# Side-chain replacements in a minibinder against a Sphingobacterium LuxR-related regulator

The starting design was an 87-residue minibinder modelled against a LuxR C-terminal-related transcriptional regulator from Sphingobacterium, possibly a single domain of that protein.

Target sequence: MQKKFTFKSKKNYKTADKKEESLKSCGSYYLIYDYNSGTISYAHPAFWKITGYDPQIFDIQTLREIIHPDDMEYIIKCEEKDITFKNKLSENQLFNYIFSYSYRIKTASDTYITVRQNSQVLELNPHGEISRCYVSHQLIEEFRTRSEDDYRIYDKAHGSFIEPNTPLKLTKREMEILQLIKEGYNSAEIAEKLCTSKYTIDTHRKNILNKTNSANFIDLIRKLNLYK

Starting binder sequence: MSLEERLKAKIDFIERVLKVLAKIFLENGFSREELKEDLEDFFEFFLDENKNSENFPEFKQVLEDAFREEKKEVLKEFERERRRRRR

The binder met the target mainly through two helices. Helix 1 laid F13, R16, V17, V20, L21 and I24 across strands bearing target Y30, I32, L122 and Y134. From helix 2, F42 and F45 rested against target Y42, while D38 and D41 formed salt bridges with target K19, and E49 formed one with target R132.

All structures and effects on binding described here came from computation, not experiment. Each mutant was built on, and compared with, the best design up to that point, called the incumbent.

## 1. R16Y

Binder R16, in helix 1, lay against target F95 and L122 and hydrogen-bonded to the L122 backbone. Introducing R16Y decreased the predicted affinity for the target. The mutant could not be placed reliably, so its contacts were unknown. Arginine combines a flexible, partly nonpolar stem with a hydrogen-bonding tip, and a rigid tyrosine ring probably could not fill both roles.

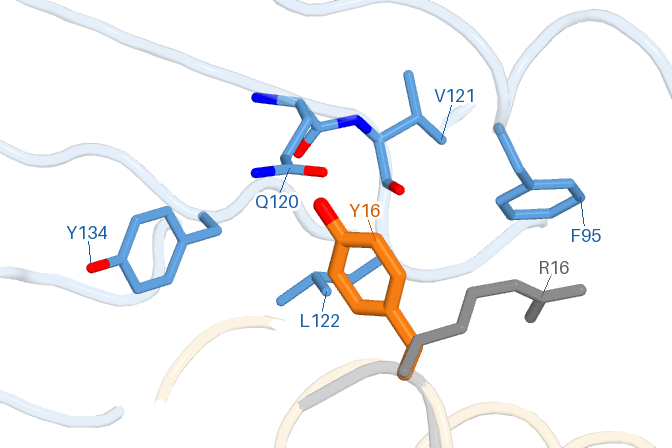
R16Y laid onto the earlier design's pose near target F95 and L122, with the old side chain gray, the new one orange and target residues blue. The close-ups each come from a single predicted structure, whose polar contacts are dashed; only those that persist from model to model count as bonds in the text.

## 2. E49Y

Binder E49, in helix 2, formed a salt bridge with target R132. When E49Y was evaluated, the computed verdict was a loss. No dependable bound arrangement emerged. The replacement removed the charge pair, but it also put a bulky ring at a polar site, and either change could have been responsible.

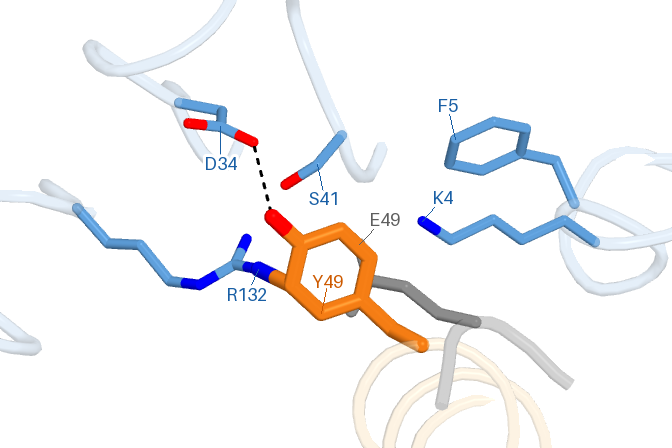
E49Y with target S41 and R132.

## 3. V20N

Binder V20, in helix 1, rested on the ring of target Y134. The V20N mutant was predicted to bind less avidly than the incumbent, and its position on the target was uncertain. Asparagine is close to valine in size, but its amide is costly to bury without hydrogen-bond partners, so this site probably preferred a nonpolar group.

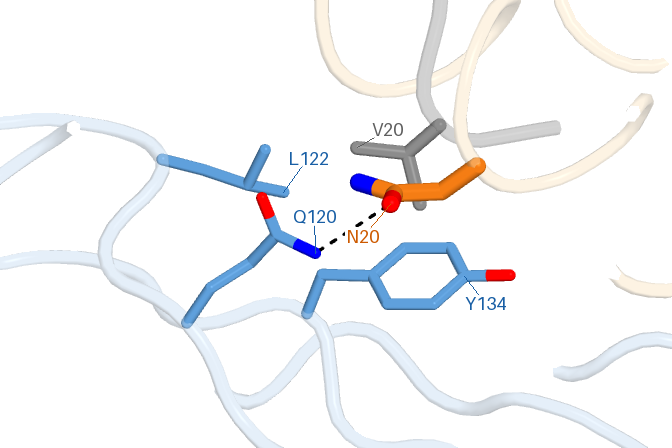
V20N with target Q120, L122 and Y134.

## 4. R16F, V17L and I24L

These replacements all fell in helix 1, where R16 engaged target F95 and L122, V17 touched target I32 and L122, and I24 touched target Y134. Together they lowered the predicted affinity and left no trustworthy model of the complex. Phenylalanine cannot make the hydrogen bond of R16, and the leucines altered the shape of the nonpolar face. The individual effects were inseparable, although the result agreed with that for tyrosine at position 16.

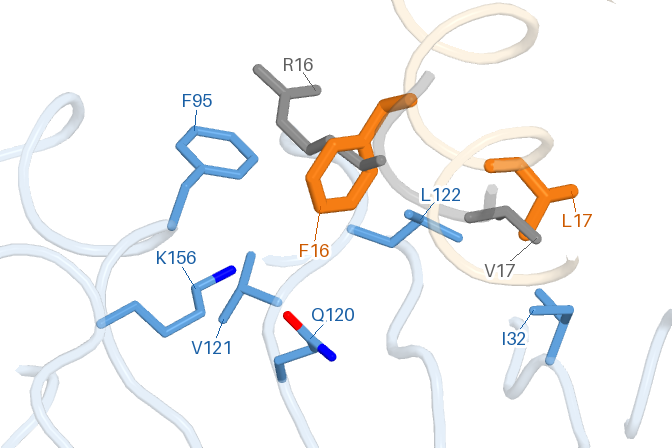
R16F and V17L with target I32, F95 and L122.

## 5. F13M, E44A and E49K

Binder F13, in helix 1, lay against target L122, E123 and R132. In helix 2, E44 only grazed target K8, and E49 paired with target R132. The computed verdict on F13M, E44A and E49K together was a loss, with the binding geometry unresolved. Methionine lacks the flat face of phenylalanine, and lysine would bring a positive charge toward R132. Both were plausible causes, but none of the replacements could be singled out.

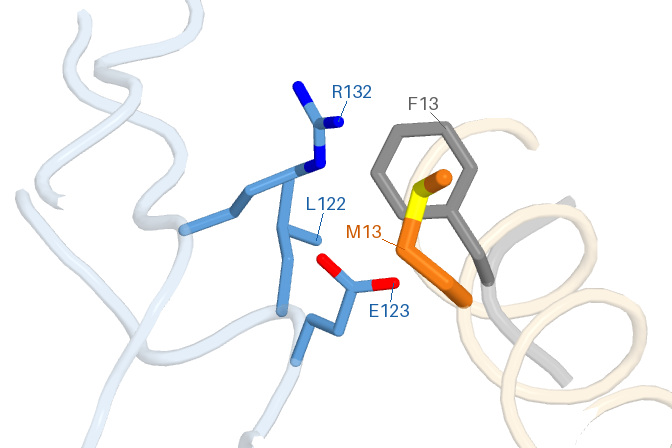
F13M with target L122, E123 and R132.

## 6. F13K

Here the binder ring that covered target L122, E123 and R132 was exchanged for lysine alone. The F13K mutant was expected to bind less tightly than the incumbent, and it did not settle into a well-defined position. Lysine might in principle have paired with E123, but the result suggested that this offered no substitute for a broad nonpolar surface.

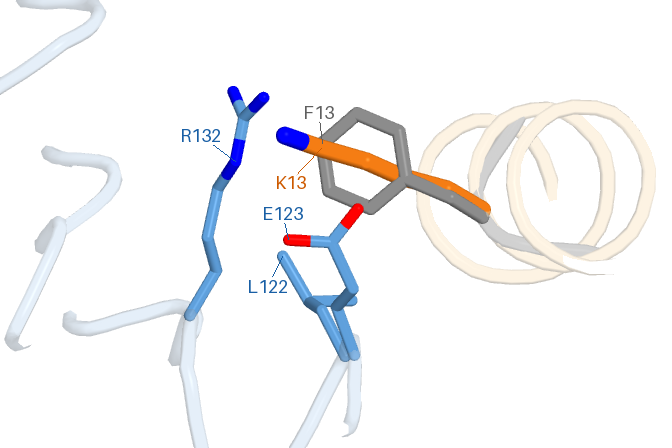
F13K laid onto the earlier design's pose, with target L122, E123 and R132.

## 7. R16E

This replacement reversed the charge of the binder arginine that contacted target F95 and L122. Introducing R16E reduced the predicted affinity, and no contacts could be assigned with assurance. Glutamate is shorter than arginine, and its carboxylate cannot donate a hydrogen bond. Taken with the aromatic replacements, this pointed to a need for the reach and donor groups of arginine.

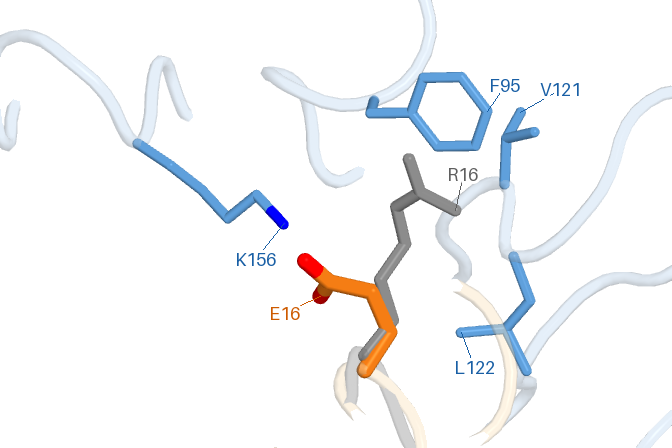
R16E with target F95, V121 and L122.

## 8. V17A

Binder V17 sat against the aliphatic side chains of target I32 and L122. Evaluation of V17A returned a predicted loss, without a reliable placement. Alanine favors helices, but removing the methyl branches of valine probably left this hydrophobic patch underfilled.

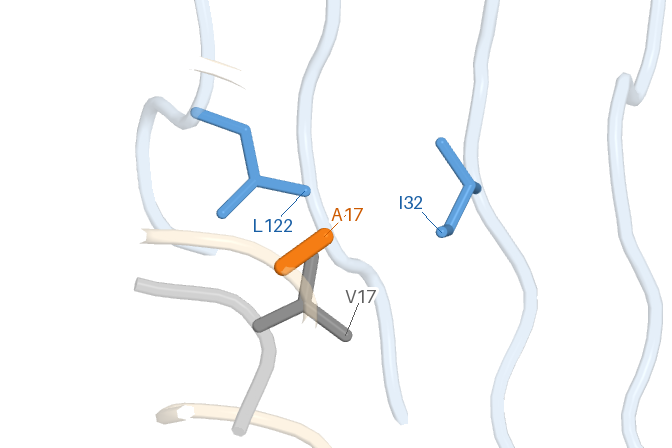
V17A with target I32 and L122.

## 9. F13D

Aspartate was substituted for binder F13, the ring adjoining target L122, E123 and R132. The F13D mutant was predicted to hold the target more weakly than the incumbent, and its docking was ill-defined. A short carboxylate would cover little of L122, and repulsion from E123 could offset any attraction to R132. Neither sign of charge had served at this position.

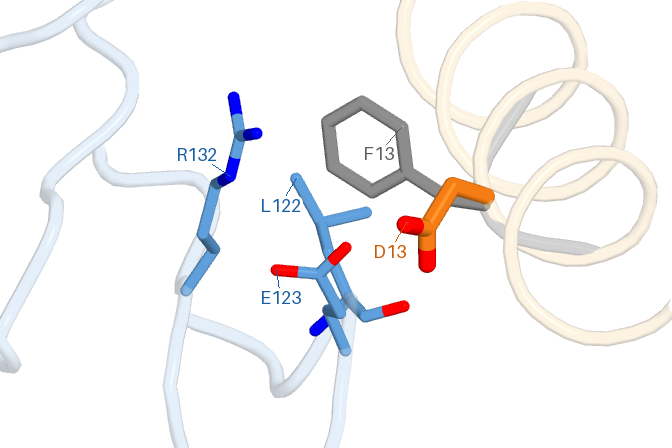
F13D laid onto the earlier design's pose, with target L122, E123 and R132.

## 10. F13H

Histidine offered a different ring for the contact between binder F13 and target L122, E123 and R132. Introducing F13H decreased the computed affinity and gave no convincing bound model. Imidazole is smaller and more polar than a phenyl group, so aromaticity alone appeared insufficient. The position seemed to call for a large hydrophobic ring.

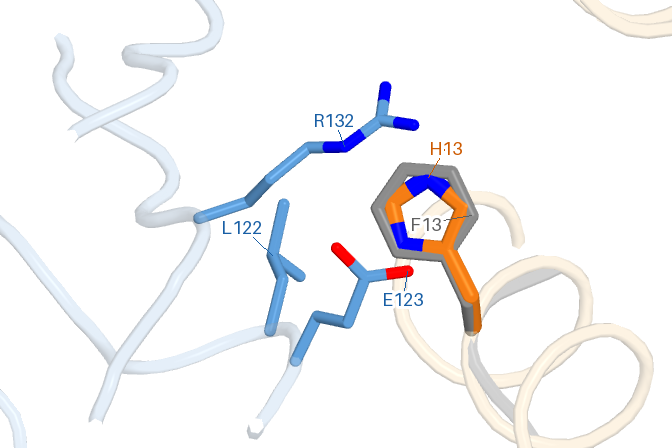
F13H laid onto the earlier design's pose, with target L122, E123 and R132.

## 11. L21I

Binder L21, in helix 1, leaned on target Y30. The computed verdict on L21I was a large gain, and this mutant became the incumbent. I21 still touched Y30, while binder I24, a helical turn away, left target Y134 and met target S28 and Y30. Isoleucine has the same volume as leucine but branches nearer the backbone, which may have let the helix seat differently on the strands. The contacts alone did not explain the size of the effect.

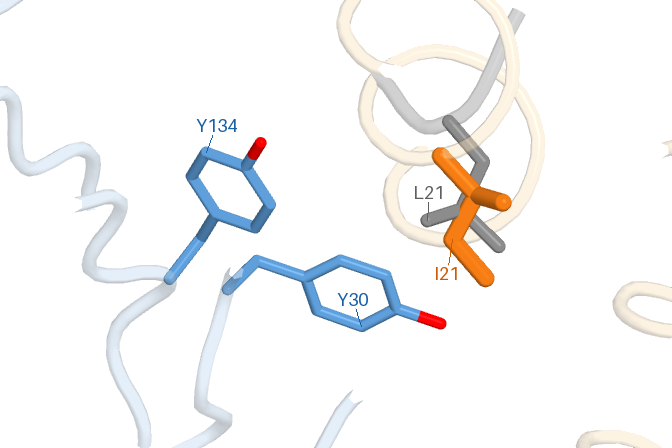
L21I with target Y30 and Y134.

## 12. E49R

In the incumbent, now carrying L21I, binder E49 retained its salt bridge to target R132. The E49R mutant was predicted to bind far less avidly, and its location on the target could not be established. Facing R132 with another arginine would turn attraction into repulsion, a likely explanation that also fitted the earlier mutant containing E49K.

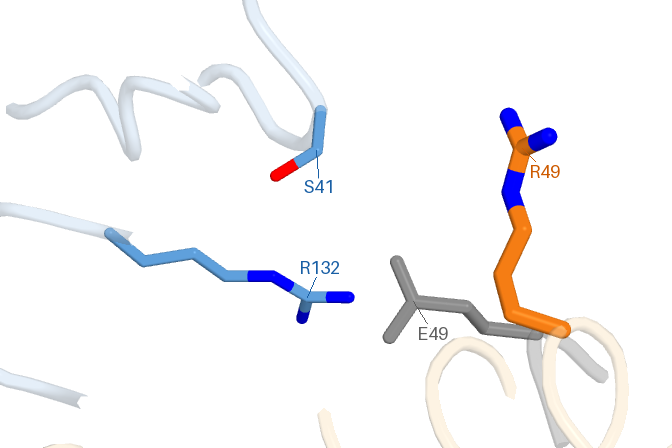
E49R with target S41 and R132.

## 13. E34L, D41W and E44K

These helix 2 positions were peripheral in the incumbent. Binder E34 brushed target S22, D41 lightly touched target K8 and Y42, and E44 had no persistent partner. Introducing E34L, D41W and E44K lowered the predicted affinity, and they were not retained.

L34 reached target K18 and W41 lay against target K19 and P45, while K44 remained unengaged. Binder D38 gained a hydrogen bond to target H44, and I24 returned to target Y134. However, target S28 lost its contact with I24 and its hydrogen bond with binder N28, and binder F25 parted from H44. The new peripheral contacts may have come at the expense of helix 1 seating, or the removal of acidic groups near target lysines may have been costly. No single replacement could be held responsible.

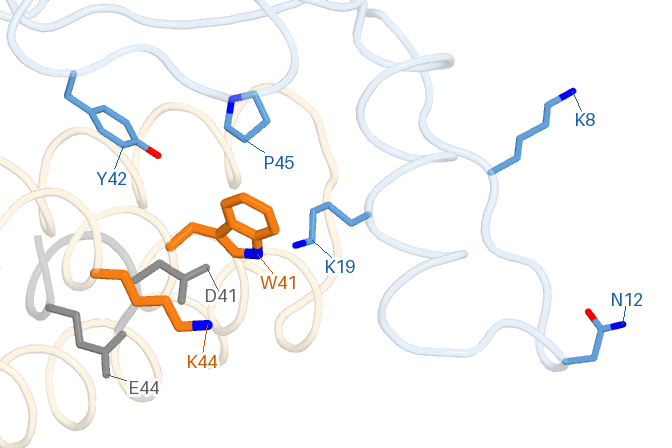
D41W and E44K with target K8, K19, Y42 and P45.

## 14. I24F, F45H and E49Q

Binder I24 contacted target S28, Y29 and Y30, F45 lay on target S41 and Y42, and E49 paired with target R132. Evaluated together, I24F, F45H and E49Q gave a large predicted gain, and the mutant became the incumbent, with L21I retained.

F24 kept the contacts of isoleucine and extended to target H44. H45 touched only Y42, and Q49 gave up the salt bridge for a hydrogen bond to the backbone of target S41. Elsewhere, binder V20 gained contact with target L122, and binder D38 hydrogen-bonded to Y42 through both its side chain and its backbone. The larger ring plausibly filled the space beside Y30 and H44, while the polar replacements may have let helix 2 settle against Y42. Credit belonged to the combination, which also showed that the salt bridge to R132 was dispensable in this setting.

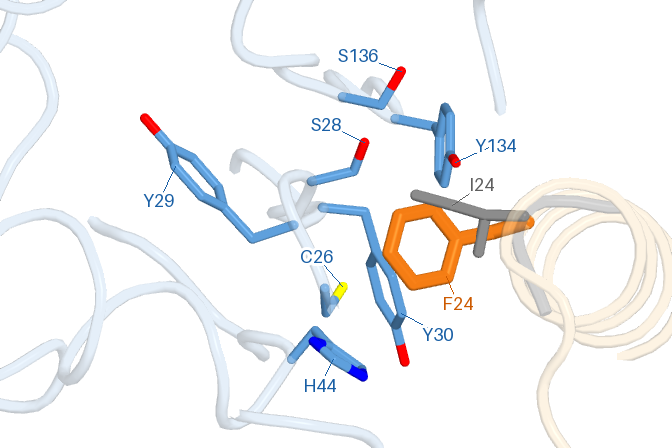
I24F with target S28, Y29, Y30 and H44.

## 15. F30Y

Binder F30, in the loop between helices 1 and 2, rested against target C26 and H44. The F30Y mutant was expected to bind about as well as the incumbent, which was kept. The tyrosine stayed on C26 and hydrogen-bonded to H44 instead of packing against it, while the backbone of binder D38 lost its bond to target Y42. The added hydroxyl seemed to exchange one interaction for another without net benefit.

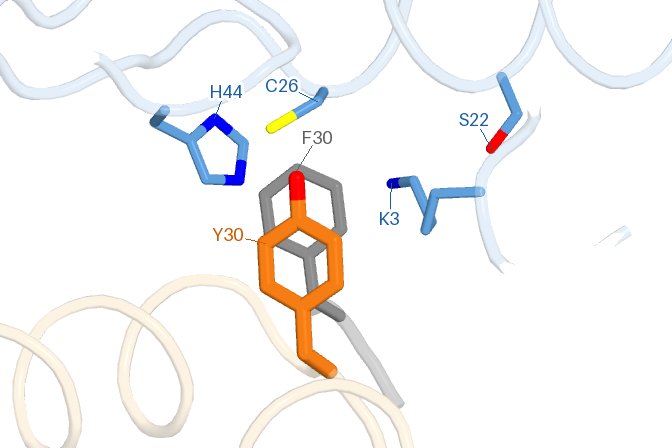
F30Y with target S22, C26 and H44.

## 16. F42W

Binder F42, in helix 2, spanned target I32 and Y42. Introducing F42W left the predicted affinity essentially unchanged, and the incumbent stood. W42 kept the contact with Y42 but not with I32, and the hydrogen bond from the binder D38 backbone to Y42 was again lost. The larger ring was apparently tolerated, but its extra surface found no new partner.

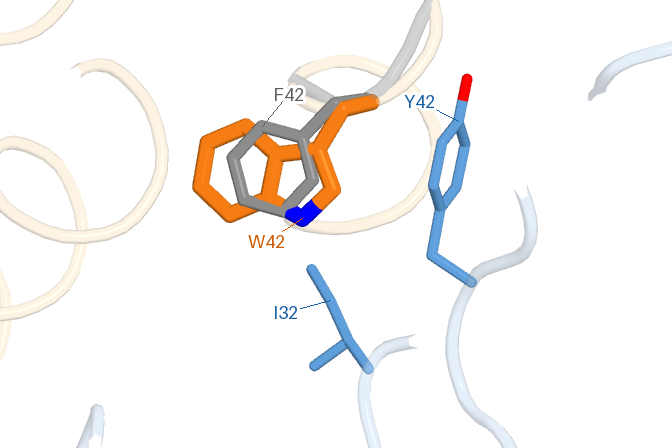
F42W with target I32 and Y42.

## The best design and what the target favored

The best design was mutant 14, carrying L21I, I24F, F45H and E49Q. It was predicted to bind far better than the starting design, and its interface was modelled with confidence.

Final binder sequence: MSLEERLKAKIDFIERVLKVIAKFFLENGFSREELKEDLEDFFEHFLDQNKNSENFPEFKQVLEDAFREEKKEVLKEFERERRRRRR

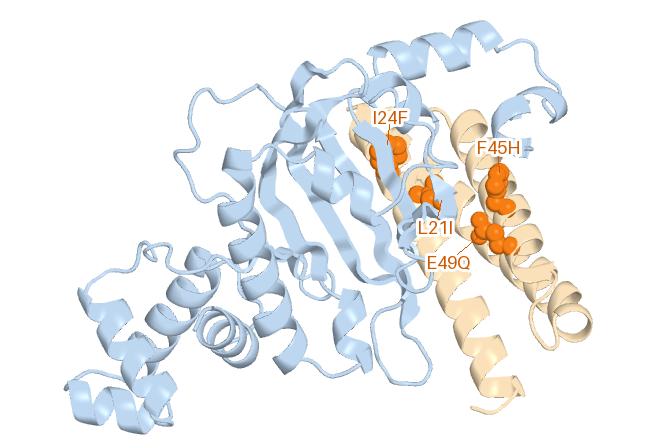
The whole final complex, with the target pale blue, the binder pale orange and side chains that differ from the start as orange spheres.

The predictions favored a closely fitted, largely nonpolar face on binder helix 1. This meant phenylalanine at 13 over target L122, E123 and R132, arginine at 16 reaching the L122 backbone, and valines at 17 and 20 covering target I32, L122 and Y134. Beside target Y30, isoleucine was strongly preferred to leucine at 21, the only improvement traced to a single replacement. Phenylalanine at 24, reaching target H44, was supported as part of a combination.

On helix 2, the favored arrangement surrounded target Y42 with hydrogen bonds from D38 and D41 and the rings of F42 and H45, while neutral Q49 bonded to the target S41 backbone. Positions 30 and 42 each accepted a larger aromatic residue without benefit.

The predictions argued against charged or smaller polar residues at 13, aromatic or acidic residues at 16, alanine at 17 and asparagine at 20. They also disfavored tyrosine or a positive charge at 49, near target R132, and the combined exchange of the acidic residues at 34, 41 and 44 for hydrophobic and basic ones.